# Shaping a minibinder against a Lactobacillales N-acetyltransferase

The binder covers a patch of an N-acetyltransferase from Lactobacillales where strands, loops and helices meet. Aromatic and aliphatic side chains make up much of this surface, with glutamates and glutamines among them.

Target sequence: MSIIIRREEEKDQRAVEELTREAFWNIYHPGATEHLIVHQLRMQKHVIKDLNLVAEADGQLVGHIFYVASEITADGTRLPSLTFGPFSISPEHQGRGYGQELLEHSLSGGPRS

Starting minibinder, 75 residues: LPFEIVLSSPDQDDVRVTFTPDGRVIVFGPRPDGRTRYRNAIRVPLGLFRDVADVVLREARRRGLRARVRRARPR

The binder's fourth strand runs past target L82, F84 and F87, the following loop meets target F24 and Y28, and its helix lies against target Q100, L103 and E104. All structures and outcomes here come from computational prediction, not measurement. Each mutant is compared with the baseline, the best design so far.

## Y38Q

Q: What happens when binder Y38, on the fourth strand, becomes glutamine?

A: The mutant ranks about the same, so the baseline stands. The tyrosine only grazes target P80, and the glutamine finds no lasting partner. The ring apparently contributes little.

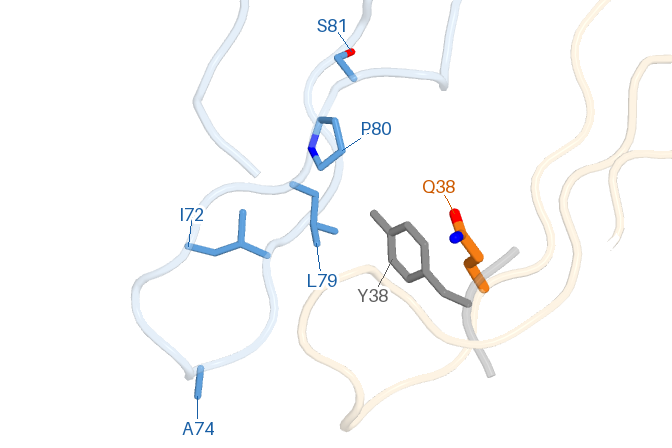
Y38Q near target L79, P80 and S81, with the old side chain gray, the new one orange and target residues blue. Each close-up shows one of several predicted models, with close polar atoms joined by dashes; the text follows the consensus of the predictions, so the two can differ.

## P45F

Q: How does phenylalanine fare in place of the binder's loop residue P45?

A: A weaker binder is expected, and proline stays. P45 rests against target F24, whereas the phenylalanine cannot be placed reliably. Proline's compact shape or backbone restraint may suit this turn into the helix.

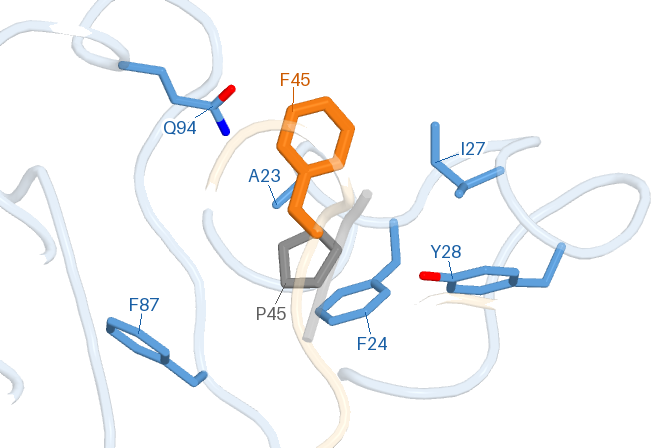
P45F with target A23, F24, I27 and Y28.

## D22K

Q: What comes of reversing a binder loop charge with D22K?

A: The ranking hardly moves, and the baseline is unchanged. The aspartate merely brushes target Y28. The lysine's position is uncertain, so it reveals little about the local chemistry.

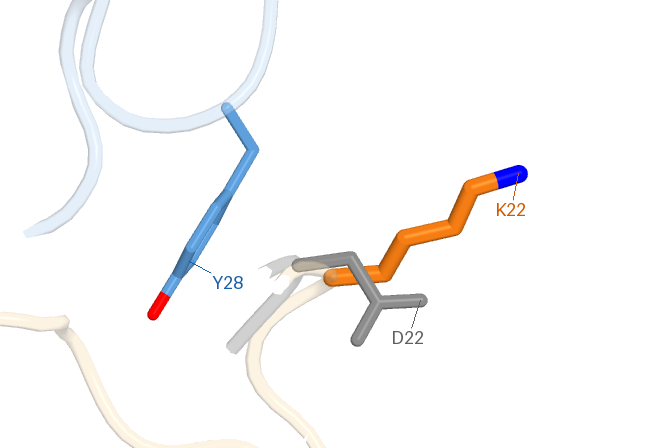
D22K beside target Y28.

## E59R

Q: What does E59R do on the binder's helix?

A: This mutant is expected to be a stronger binder and becomes the baseline. The glutamate has no stable contact, but arginine lies against target E104 and L107 and forms a salt bridge with E104. A long, positive side chain plausibly suits an acid with a hydrophobic neighbor. Binder R43 also gains contact with target F24, and binder D51 a hydrogen bond to target Q100.

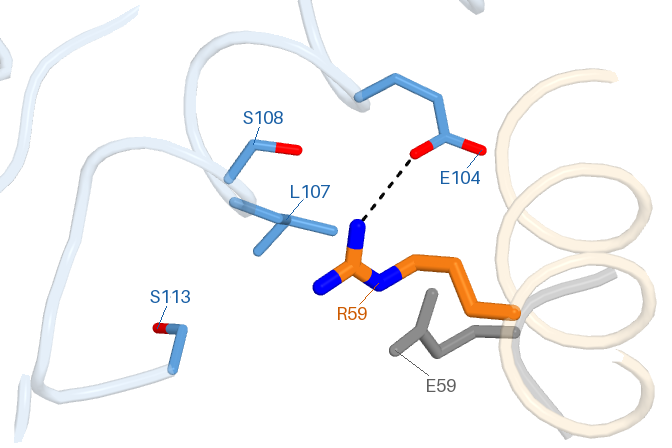
E59R with target E104, L107 and S108.

## I42M and L46H

Q: What follows from pairing I42M on the binder's fourth strand with L46H at the start of its helix?

A: The pair ranks far better, and both mutations join the baseline. Methionine keeps isoleucine's contacts with target F84 and F87 but loses target I65. Histidine retains leucine's packing and backbone hydrogen bond with target Y28, and adds target I27. Meanwhile binder R43 shifts its packing from target Y28 to E34, and binder V55 and R58 let go of target E104.

Flexible methionine may fit the phenylalanines more comfortably, or histidine may cover the loop better. This mutant cannot separate their contributions.

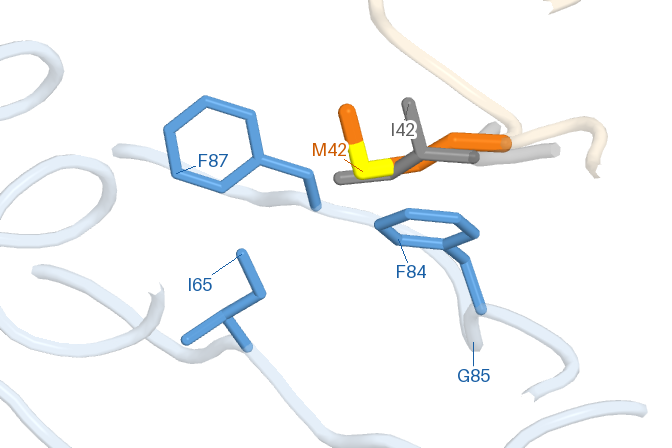
I42M among target I65, F84, G85 and F87.

## R43Y and H46F

Q: How does the binder respond to R43Y on its strand together with H46F?

A: It ranks worse, and neither mutation is kept. Tyrosine preserves the backbone hydrogen bond to target F87 and packs against target F24, F84 and P86, but loses arginine's salt bridge with target E34. Phenylalanine holds target Y28 but not I27. The missing charge pair is a plausible cause, though it is not tested alone.

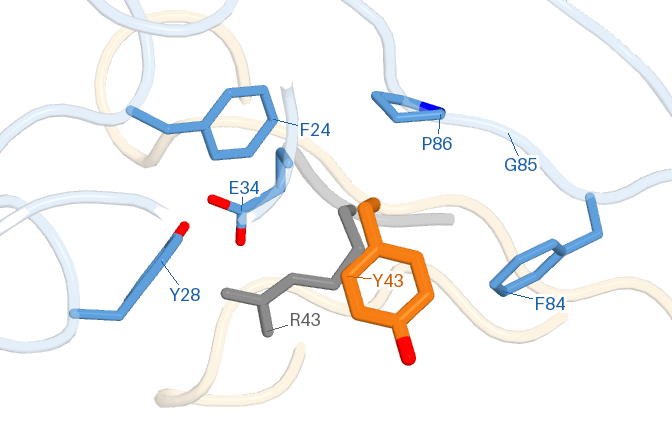
R43Y with target F24, E34, F84 and P86.

## R62Y

Q: What if R62, farther along the binder's helix, becomes tyrosine?

A: Predicted binding is essentially unchanged, so arginine remains. Its salt bridge with target E104 disappears, and tyrosine makes no persistent contact. Binder R58 picks up a bridge to E104, however, and with R59 still present may cover the loss.

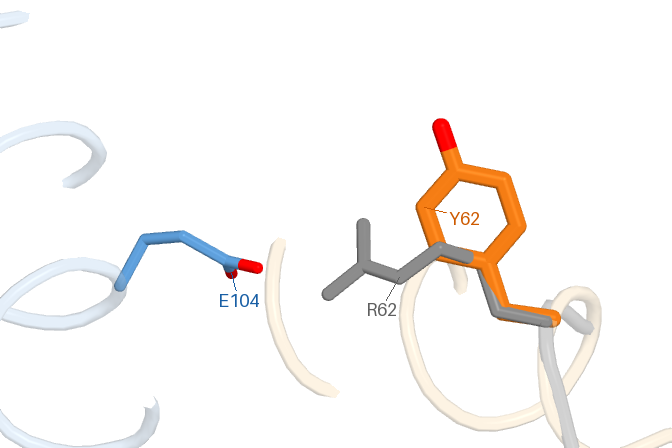
R62Y beside target E104.

## L48Q and D51N

Q: Where do L48Q and D51N, both on the binder's helix, leave the design?

A: It is expected to be a much weaker binder, and the baseline holds. Leucine nestles among target F87, S88, I89 and Q94, while glutamine keeps only F87 and I89. Asparagine loses aspartate's contact with target G99 but hydrogen-bonds to target Q100. Binder H46 also slips off target I27. A polar amide in leucine's partly hydrophobic niche seems the likelier problem, but D51N could share responsibility.

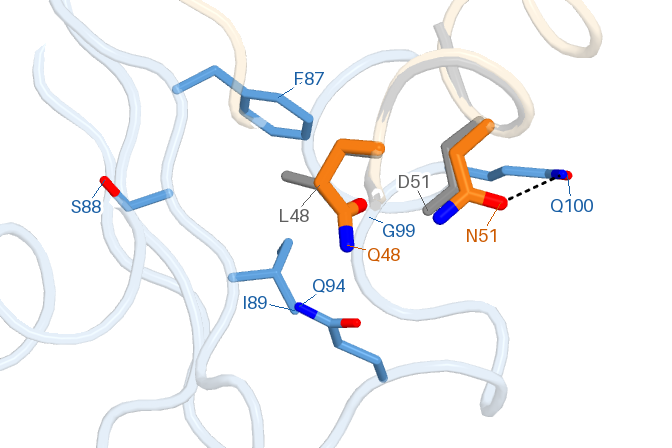
L48Q and D51N with target F87, I89, Q94 and Q100.

## P45V and R59H

Q: What is the effect of P45V in the binder's loop combined with R59H in its helix?

A: The mutant ranks far worse and is set aside. Valine keeps proline's contacts with target A23 and F24, adding target S88 and a backbone hydrogen bond to target F87. Histidine, shorter than arginine and usually neutral, keeps target L107 but loses the salt bridge with target E104, although binder R58 regains one. Giving up proline's rigidity, arginine's reach or both may outweigh the added contacts.

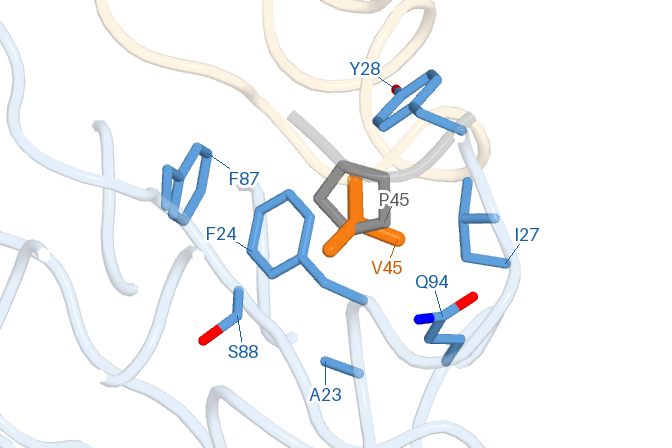
P45V with target A23, F24, F87 and S88.

## R31K and D33N

Q: How do the binder loop mutations R31K and D33N compare with the baseline?

A: They rank about level with it and are not adopted. Arginine skims target L82, R112 and S113, while lysine settles against target I72, which binder R39 leaves. Position 33 goes from no firm contact to a glancing one with target A74 and D75. These rearrangements appear to matter little overall.

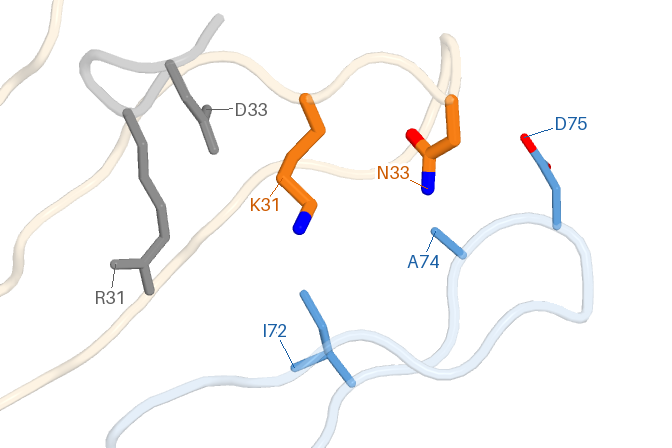
R31K and D33N near target I72, A74 and D75, with the old binder laid onto the new pose.

## R31Q

Q: And if binder R31 alone becomes glutamine?

A: No real change in binding is expected, and the baseline stays. Arginine's faint contacts give way to nothing stable, suggesting that its charge is dispensable.

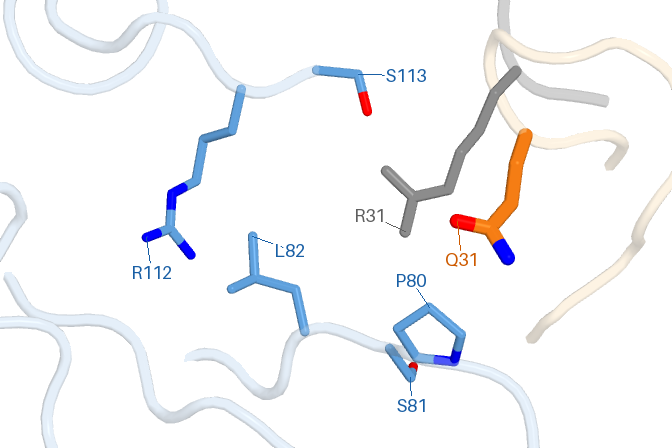
R31Q with target L82, R112 and S113.

## H46S

Q: What happens when binder H46 shrinks to serine?

A: The two rank about equally, and histidine is retained. Serine loses target I27 but keeps the packing and backbone hydrogen bond with target Y28. That bond survives every substitution here and needs no particular side chain. This hints, without proving it, that I42M and R43Y matter more in their respective pairs.

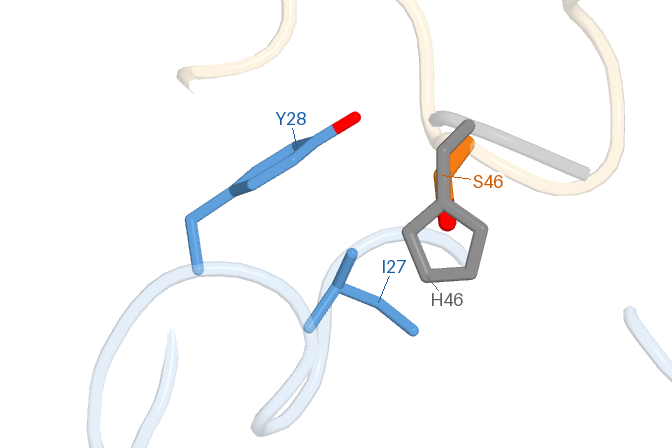
H46S beside target I27 and Y28.

## R31N

Q: What does asparagine do at binder position 31?

A: Its rank is much the same, leaving the baseline in place. Like glutamine, it gives up arginine's light touch on the target without finding a regular partner. This position seems tolerant of different polar residues.

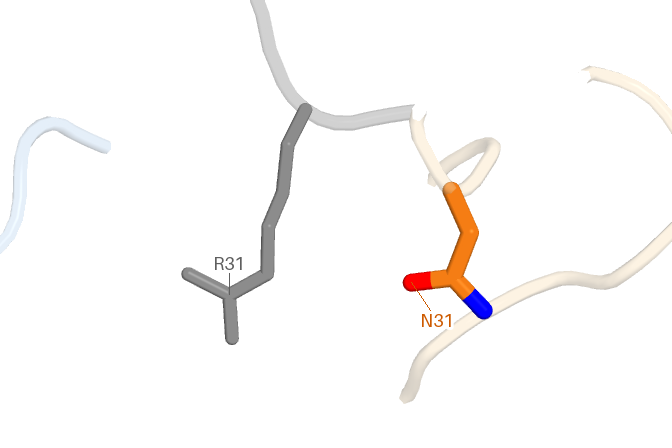
R31N, with the old binder laid onto the new pose and no target residue close enough to draw.

## R39V and R59V

Q: How does the binder fare with R39V on its strand and R59V on its helix?

A: Much weaker binding is predicted, so both arginines stay. V39 touches target I72 just as R39 does. V59 loses the packing and salt bridge with target E104 and scarcely reaches target L107, though binder R58 again bridges to E104. Together with E59R, this points toward position 59, but R39V is not tested separately.

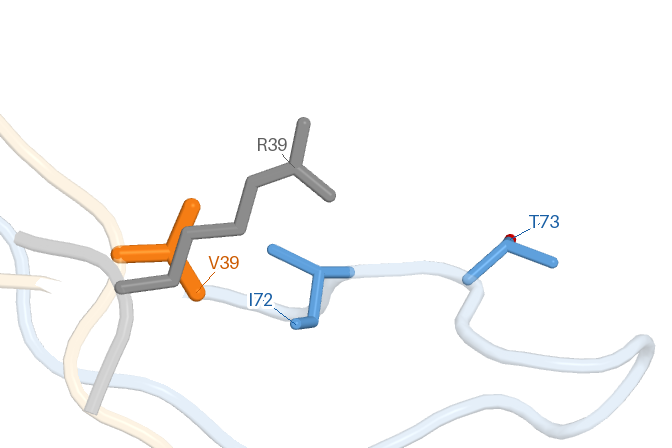
R39V beside target I72 and T73.

## F28E

Q: What results from F28E on the binder's third strand?

A: The mutant ranks better and becomes the baseline. Neither side chain has a sustained contact with the target. Binder R39 leaves target I72, but it does so in several neutral mutants too. The contacts do not explain the gain.

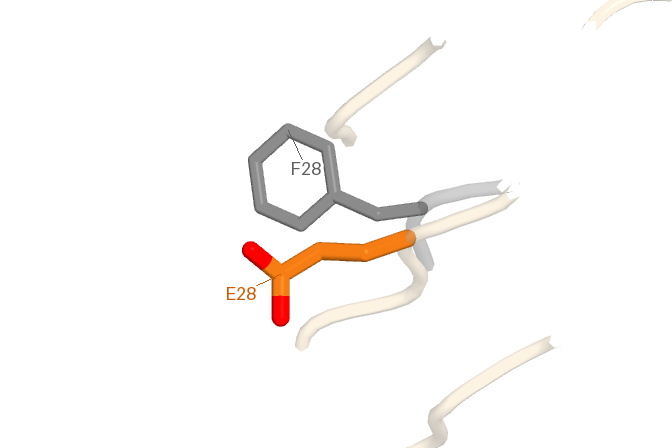
F28E, with no target residue close enough to draw.

## L48F

Q: What if the binder's helix residue L48 becomes phenylalanine?

A: This is expected to be a far weaker binder, and leucine stays. Leucine fits among target F87, S88, I89 and Q94, whereas the ring has no dependable placement. Hydrophobicity alone seems insufficient, perhaps because the niche limits size and shape.

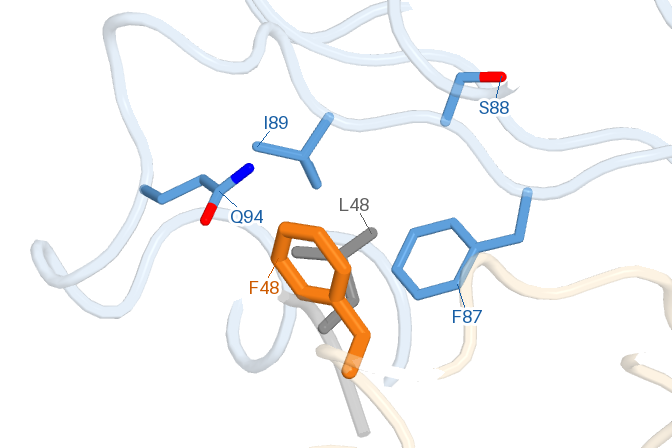
L48F with target F87, S88, I89 and Q94.

## The resulting design

The best design carries F28E, I42M, L46H and E59R. It ranks far better than the start, and its interface is predicted with confidence.

Final sequence: LPFEIVLSSPDQDDVRVTFTPDGRVIVEGPRPDGRTRYRNAMRVPHGLFRDVADVVLRRARRRGLRARVRRARPR

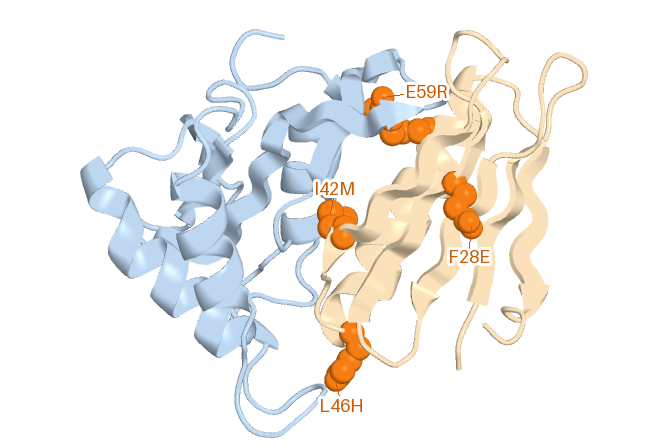
The whole final complex, with the target pale blue, the binder pale orange and side chains that differ from the start as orange spheres.

## What this target wants from a binder

The predictions favor hydrophobic packing around target F84, F87 and L103, supplied by binder M42, V44, L48, V52 and V55. Leucine is preferred at 48, while methionine at 42 is supported only as part of a pair. Backbone hydrogen bonds run from binder 43 to target F87 and from binder 44 and 46 to target Y28. Proline suits position 45, beside target A23 and F24.

They also favor long, positive side chains facing the target's glutamates: most clearly binder R59 at E104, and probably binder R43 at E34. Binder D54 and R58 add hydrogen bonds to target Q100. Glutamate at binder 28 is favored for reasons that remain unclear, while binder positions 22, 31, 33, 38 and 62 tolerate the substitutions tried, and 46 accepts serine.

The predictions argue against phenylalanine at binder 45 or 48. Less certainly, since these come from paired mutations, they discourage a polar residue at 48, loss of the charge at 43, and a short, uncharged side chain at 59.